The target is a GCN5-like N-acetyltransferase from Rhodanobacteraceae.

Target sequence: MIPDHNNRDAVATPPDALRVVPAEPSLHPALLRLRVRPAQRDRVGAMADLLADVTQCPGSEPMAIMHGDAPIGYYRIDASARSVAGRDFAQPAQGLRSLFVDADWQGRGLGARAVALLLEDLAMRHPATRLLVLTVDCDNRAATRMYQRAGFVDGGARYHGGRCGPQQLLLRALP

Starting minibinder: MRRLVSATFRRRREGDDVVYEVTYTLEDGGREETRSVRASASGPPAQALRALAAFVLFDVPSAEAEVDEEELRLRVRPRRD

Co-folded model of the target and the binder:
């Protein structure tokens, strides 16, 4: 890839630090403004539903992906991987759910950067956790590749516990 | 109940990456099935091996798995009597 000569701006300015933080109630109004692409709307649902779902899952940690002071994405960490895998693992395992980036911010590799940050955050705040577990639709090749580049292991289409067609179970060792 | 019949661990290079693979045969209700799981070592190799072990043990809980982080090997074995 030939570097864009406008790239001096990206190097000279700290890229408004992308960071992950708990989605405290003070962030909820901004989170509710996150936009899903029309093609994703039926699958992702409304942000209000994602936040409401947290109240039904004790121990869940709603998280915001921040660009500067503004949230540009969301994900949820579940206290147990049972919620995504259907049963427990032998090692301490947590689940990753509902990761997405606002439609206006997509196409910039920010999902991959968010995954790197959340793995780092888990290692710091949950030092006893040994696995991060998620499912992804079998036909979502872009998400699968993104997770594999982040060190997730993909064992193929073996889990059918989701509401939509077949899903893959992906596992990442921590730290 | 699933049990492990056999497993083979392989390490090979694909381009600039090292790829780790476990191919294993399991038995469930008298039927045998062979499966394979792979991980690239884009990060620390031991991390990839631990993820492979976790996947196999999730799939076949009665198996035993050991990661040798110094030799970068994964041994997966049936439960001993």
């Amino acid at each position: 890839m030939i570097p864009d000569h406008n790239n001096r701006d990206a190097v000279a300015t700290p890229p408004d630090a992308l960071r992950v933080v708990p989605a405290e109630p003070s962030l909820h109004p901004a989170l509710l403004r996150l936009r899903v692409r029309p093609a994703q709307r039926d699958r992702v649902g409304a942000m209000a539903d994602l936040l409401a779902d947290v109240t039904q899952c004790p121990g869940s940690e709603p998280m915001a992906i921040m660009h500067g002071d503004a949230p540009i994405g969301y994900y949820r960490i579940d206290a147990s991987a049972r919620s995504v895998a259907g049963r427990d693992f032998a090692q301490p395992a947590q689940g990753l759910r509902s990761l997405f980036v606002d439609a206006d911010w997509q196409g910039r590799g920010l999902g991959a950067r968010a995954v790197a940050l959340l793995l780092e955050d888990l290692a710091m705040r949950h030092p006893a956790t040994r696995l991060l577990v998620l499912t992804v639709d079998c036909d979502n090749r872009a998400a699968t590749r993104m997770y594999q580049r982040a060190g997730f292991v993909d064992g193929g289409a073996r889990y059918h516990g989701g509401r939509c067609g077949p899903q893959q179970l992906l596992l990442r060792a921590l730290p | 109940m699933r049990r492990l019949v056999s497993a083979t661990f392989r390490r090979r290079r694909e381009g600039d990456d090292v790829v780790y693979e476990v191919t294993y045969t399991l038995e469930d209700g008298g039927r045998e099935e062979t499966r394979s799981v792979r991980a690239s070592a884009s990060g620390p190799p031991a991390q990839a091996l631990r993820a492979l072990a976790a996947f196999v043990l999730f799939d076949v809980p009665s198996a035993e798995a050991e990661v040798d982080e110094e030799e970068l090997r994964l041994r997966v074995r049936p439960r001993r009597d």

All structures and binding changes described here were predicted by computation, and none was measured.

## Candidate 1: Ala54Met

Ala54, on the binder's first helix, rested against the target's Leu131. Changing it to methionine brought a decline in predicted affinity from the starting sequence, which remained the working design. Met54 kept Leu131 and also reached the target's Gln91, but the longer side chain may have crowded a spot where the helix lay close.

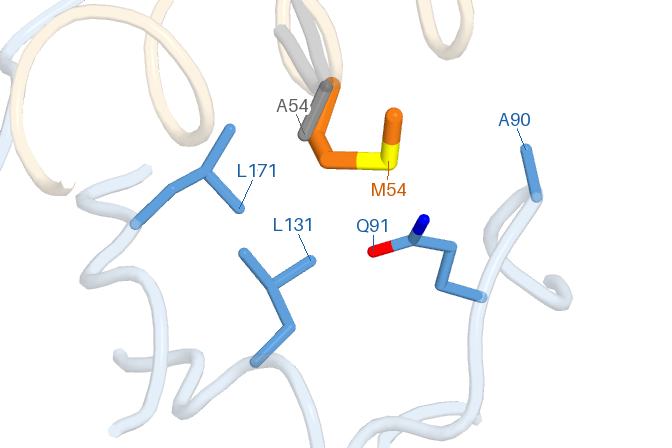
Ala54Met near the target's Gln91 and Leu131, with the old side chain in gray, the new one in orange and target residues in blue. Throughout, dashed lines are the polar contacts of just the one model drawn; the text follows the consensus of the predictions, so the two can differ.

## Candidate 2: Ala39Met

Ala39, on the binder's third strand, only grazed the target's Val153. The model placed Ala39Met far below the working design. It found no reliable way to seat this binder, so there were no new contacts to read. Perhaps the gap beside Val153 was too narrow for methionine.

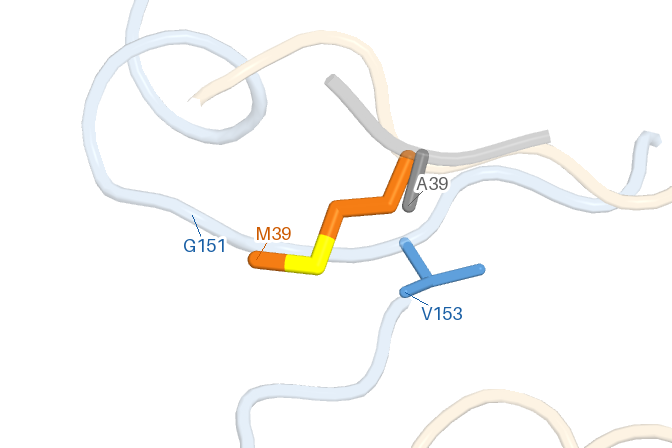
Ala39Met with the target's Gly151 and Val153.

## Candidate 3: Tyr24Leu and Ala54Glu

Tyr24, on the binder's second strand, had no lasting contact with the target, while Ala54 touched the target's Leu131. With both edits applied, binding was expected to weaken, and neither was kept.

Leu24 stayed out of the interface. Glu54 packed against the target's Leu131 and Gln91 and hydrogen-bonded to the latter. The binder's Phe55 gained the target's Val153, but its Gln47 lost a hydrogen bond to the target's Pro175 backbone. Crowding at position 54 would again fit, although Tyr24Leu may have contributed.

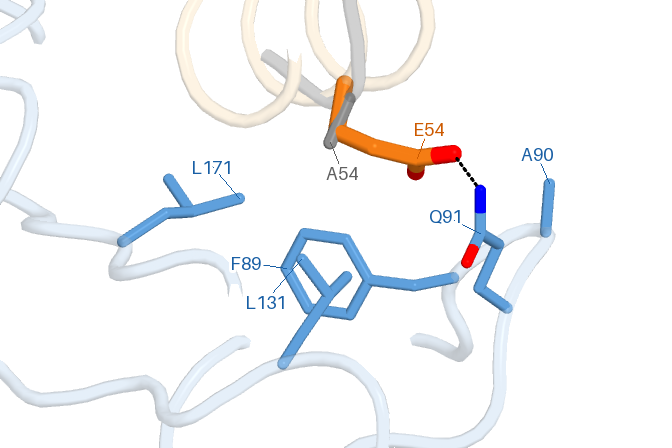
Ala54Glu beside the target's Gln91, Leu131 and Leu171.

## Candidate 4: Ala54Leu and Phe55Gln

These helix neighbors covered adjoining parts of the target, Ala54 on Leu131 and Phe55 on Gly155 and Leu171. Predicted affinity fell steeply from the working design. No trustworthy arrangement of the complex emerged. Extra bulk at 54, a polar amide in place of a hydrophobic ring at 55, or both could have been responsible.

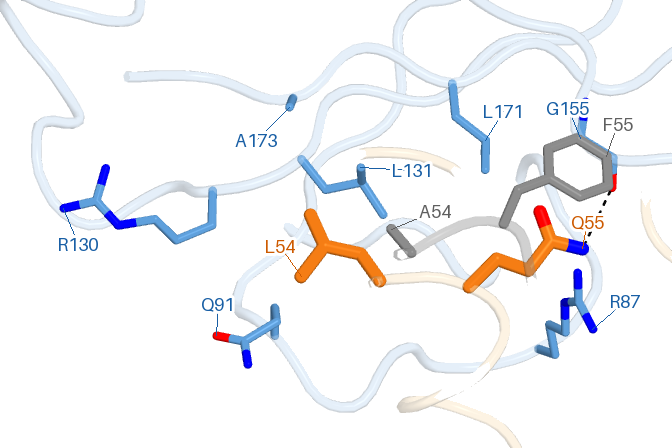
Ala54Leu and Phe55Gln with target residues including Leu131, Gly155 and Leu171.

## Candidate 5: Glu27Ala

Glu27 sat in a binder loop and made no consistent contact with the target. The model ranked Glu27Ala about level with the working design, and it was not adopted. Alanine made no steady contact either, so the charge here probably mattered little.

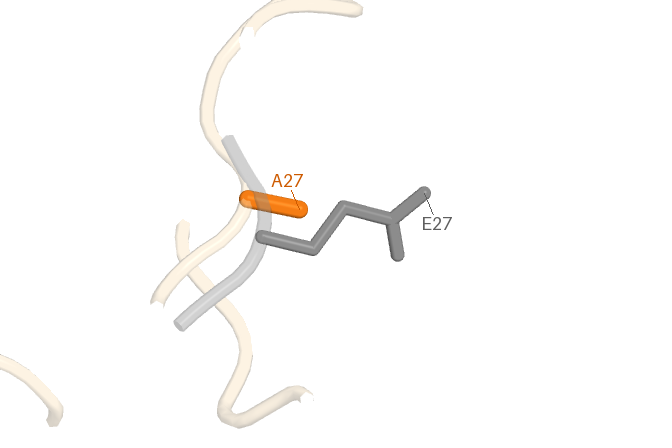
Glu27Ala, with no target residue near enough to draw.

## Candidate 6: Asp59Leu

Asp59, on the binder's first helix, brushed the target's Arg87. With leucine in its place, binding was expected to stay much the same, and the working design stood. Leu59 met Arg87 just as lightly. Despite their opposite charges, the aspartate and arginine had apparently not formed an important pair.

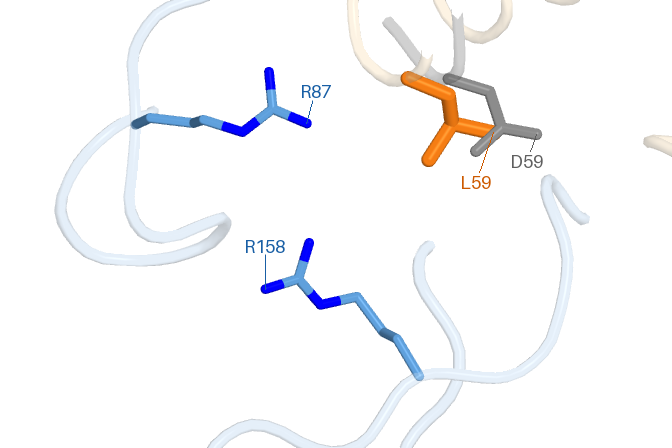
Asp59Leu with the target's Arg87 and Arg158.

## Candidate 7: Phe58Trp

Phe58, on the same helix, nestled among the target's Ala85, Arg87, Phe89 and Leu169, and its backbone hydrogen-bonded to Arg87. Phe58Trp left predicted affinity essentially unchanged and was not carried forward. Tryptophan preserved all those contacts, suggesting that the site had room for a larger ring but little more to offer it.

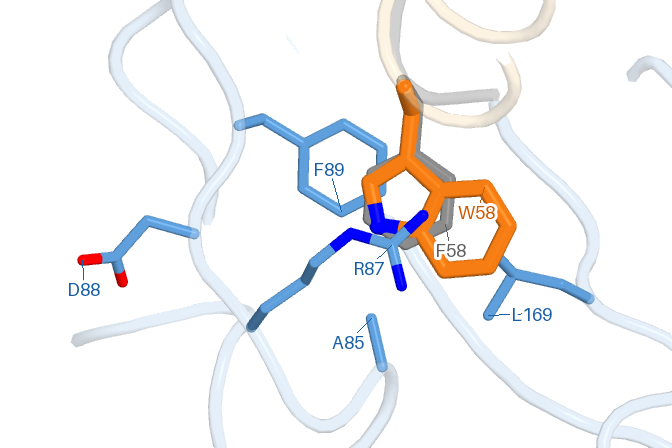
Phe58Trp among the target's Ala85, Arg87, Phe89 and Leu169.

## Candidate 8: Ala39Pro

The binder's Ala39 lay just within reach of the target's Val153. The model put Ala39Pro below the working design. Pro39 did pack against Val153, but proline lacks a backbone NH and tends to distort strands, which may have outweighed the contact. Like methionine, it might also have been too bulky here.

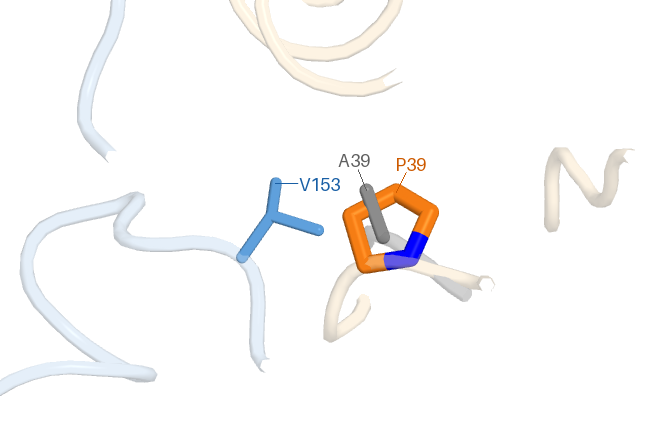
Ala39Pro next to the target's Val153.

## Candidate 9: Phe55Tyr and Phe58Gly

The binder's Phe55 covered the target's Gly155 and Leu171, and Phe58 lay against Ala85, Arg87, Phe89 and Leu169. With both edited, binding was expected to weaken sharply. The model could not place the binder with confidence. Glycine removed a well-packed ring and tends to loosen helices, while tyrosine brought a hydroxyl to a hydrophobic patch, so either could have done the damage.

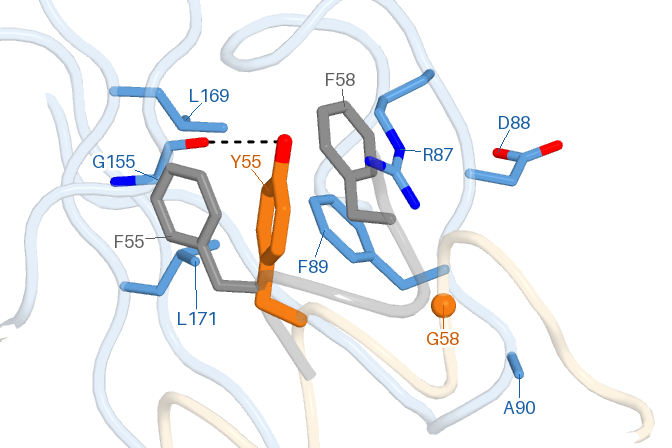
Phe55Tyr and Phe58Gly with target residues including Arg87, Phe89, Gly155 and Leu171.

## Candidate 10: Gly43Ala

Gly43 lay in the binder loop between the third strand and first helix, without steady target contact. Gly43Ala improved predicted affinity, and this candidate became the working design.

Ala43 also stayed clear of the target, but contacts shifted elsewhere. The binder's Arg35 hydrogen-bonded to the target's Gly155 backbone, and Arg38 formed a backbone-to-backbone bond with the target's Asp154. Ala54 gained the target's Leu171, while Phe58 lost Leu169. Alanine may have stiffened the loop and helped align the strand, though the contacts could not show this.

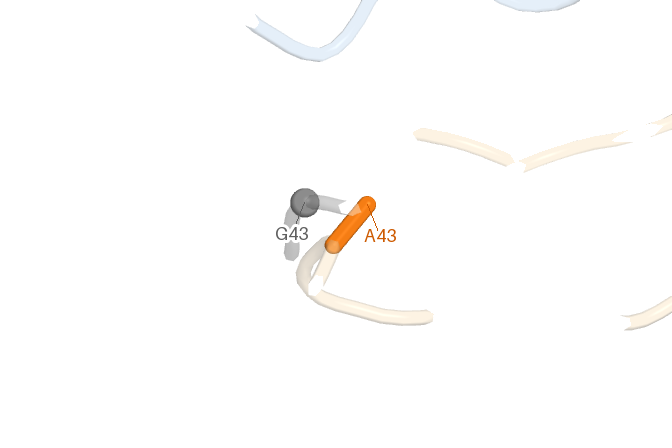
Gly43Ala, with the old binder laid onto the new pose and no target residue near enough to draw.

## Candidate 11: Arg35Asn and Phe58Tyr

The binder's Arg35, on the third strand, bonded to the target's Gly155 backbone, and Phe58 now touched Ala85, Arg87, Asp88 and Phe89. The model ranked the pair of edits far below the working design.

Asn35 hydrogen-bonded to the target's Arg158 instead. Tyr58 kept Arg87 and Phe89 and bonded to the Ala85 backbone, but no longer packed on Ala85 or Asp88. The binder's Arg50 gained the target's Ala173, while Ala39 lost its packing on Val153. The hydroxyl may have suited this site poorly, though neither edit was tested alone.

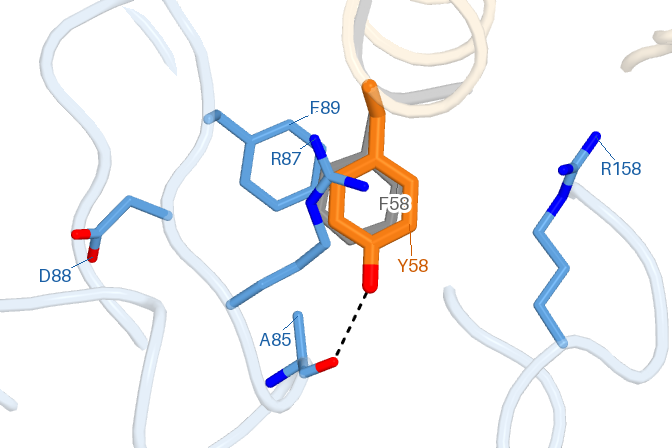
Phe58Tyr with the target's Ala85, Arg87, Asp88 and Phe89.

## Candidate 12: Ser36Glu and Val37Met

On the binder's third strand, Ser36 skimmed the target's Asp154 and Gly155, and Val37 packed against Val153. With these edits, binding was expected to strengthen, and both joined Gly43Ala in the working design.

Glu36 remained peripheral, while Met37 lay on the target's Gly155. The binder's Gln47, Ala51 and Phe58 gained packing on the target's Arg172, Leu171 and Leu169 respectively, though Ala39 lost Val153 and Ala54 lost Leu171. Glycine leaves a flat surface that a flexible methionine could cover well, but the credit belonged to the pair.

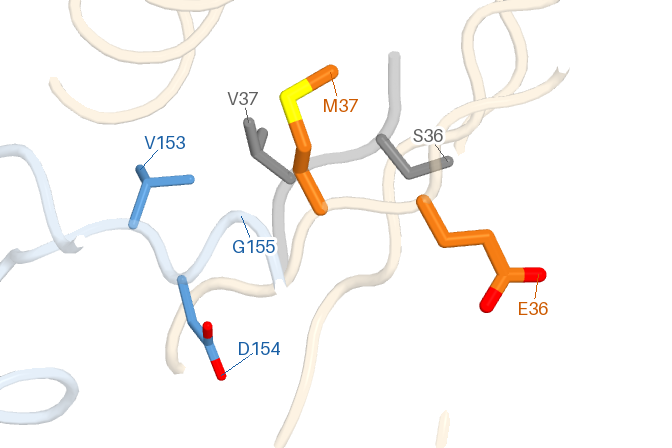
Ser36Glu and Val37Met along the target's Val153, Asp154 and Gly155.

## Candidate 13: Ala51Glu

Ala51, on the binder's first helix, sat against the target's Val153 and Leu171. Ala51Glu lowered predicted affinity relative to the working design. The binder took up a different pose, with Glu51 against the target's Phe89, Ala90 and Leu131 and hydrogen-bonded to the backbone of Ala90 and Gln91. A larger, charged side chain probably could not be buried in the original hydrophobic spot.

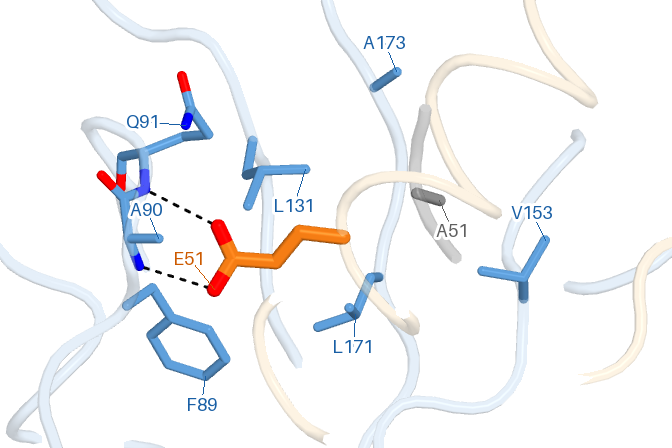
Ala51Glu with target residues including Ala90, Gln91, Val153 and Leu171.

## Candidate 14: Ala48Leu and Leu52Val

These binder residues lay a helical turn apart, Ala48 just reaching the target's Val153 and Leu52 packing against it. The model placed the double edit above the working design, and both changes were kept.

The roles had swapped, with Leu48 packing on Val153 and Val52 hardly touching it. The binder's Met37 and Ala39 also closed on Val153, and Arg50 bonded to the target's Pro175 backbone. Moving the bulk along the helix may have let helix and strand enclose the valine more snugly.

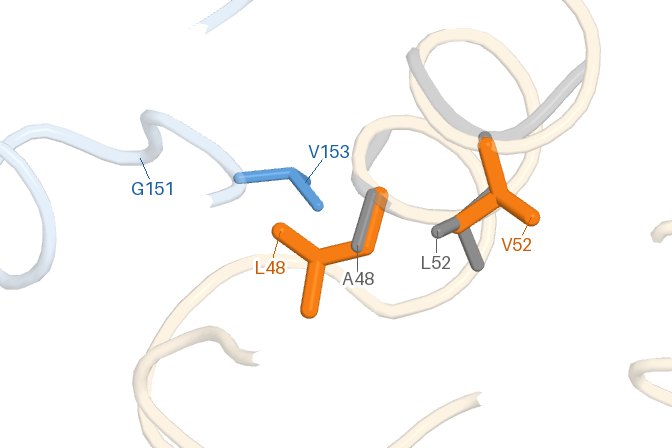
Ala48Leu and Leu52Val beside the target's Gly151 and Val153.

## Candidate 15: Arg35Asn and Phe58Met

The binder's Arg35 now only grazed the target's Ala157, while Phe58 packed on Ala85, Arg87, Phe89 and Leu169. With both edits applied, binding was expected to hold about steady, so the working design stayed.

Asn35 bonded to the target's Gly155 backbone and packed on Arg158. Met58 kept Arg87 and Phe89 and reached Tyr159, but gave up Ala85, Leu169 and the backbone bond. The target's Arg158 gained a salt bridge to the binder's Glu33 but also came near its like-charged Arg2. Gains and losses may have cancelled. The contrast with candidate 11 hinted that tyrosine had been the trouble there, although the working design had changed in between.

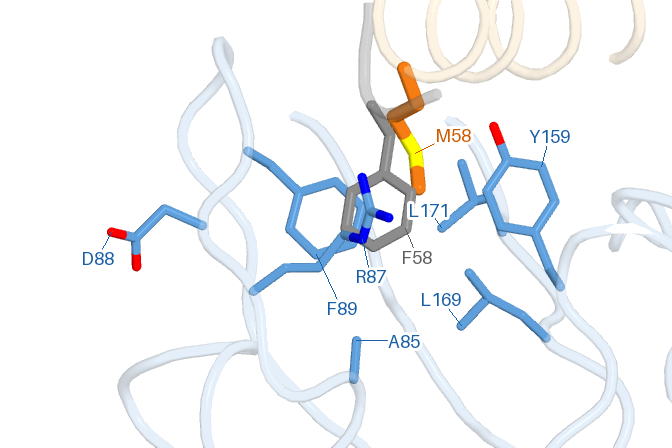
Phe58Met with target residues including Arg87, Phe89 and Tyr159.

## What the predictions favor

The best design was candidate 14, carrying Ser36Glu, Val37Met, Gly43Ala, Ala48Leu and Leu52Val. It was predicted to bind far better than the starting minibinder, with a confidently modelled interface.

Final sequence: MRRLVSATFRRRREGDDVVYEVTYTLEDGGREETREMRASASAPPAQLLRAVAAFVLFDVPSAEAEVDEEELRLRVRPRRD

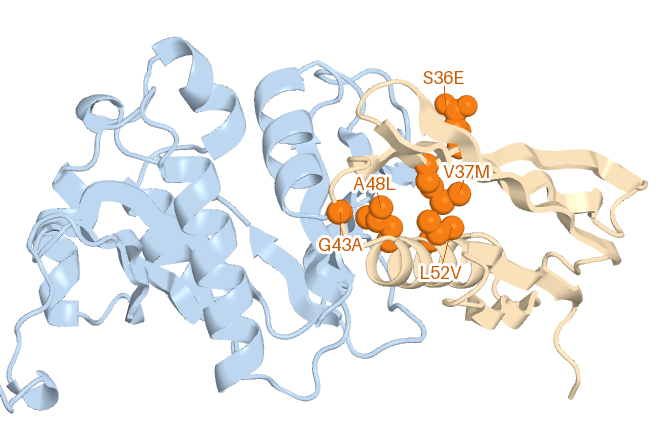
The final complex, with the target in pale blue, the binder in pale orange and side chains that differ from the start as orange spheres.

The predictions favored hydrophobic cover over the target's Val153, Gly155 and Leu171, supplied by the binder's Met37, Ala39, Leu48, Ala51 and Phe55. Position 58 suited a large, mostly nonpolar side chain against the target's Arg87 and Phe89, with tryptophan matching phenylalanine and methionine tolerated alongside Arg35Asn. Alanine was preferred to glycine in the loop at 43.

Polar contacts framed this core. The binder's Arg38 paired with the target's Asp154 backbone, Gln47 and Arg50 bonded to the Pro175 backbone, and Asp17 formed a salt bridge with Arg145.

The predictions argued for keeping binder positions 39, 51 and 54 small, and against proline at 39 or a buried charge at 51. They also cautioned against polar replacements for Phe55 and against glycine or tyrosine at 58, though these were only tried alongside other edits.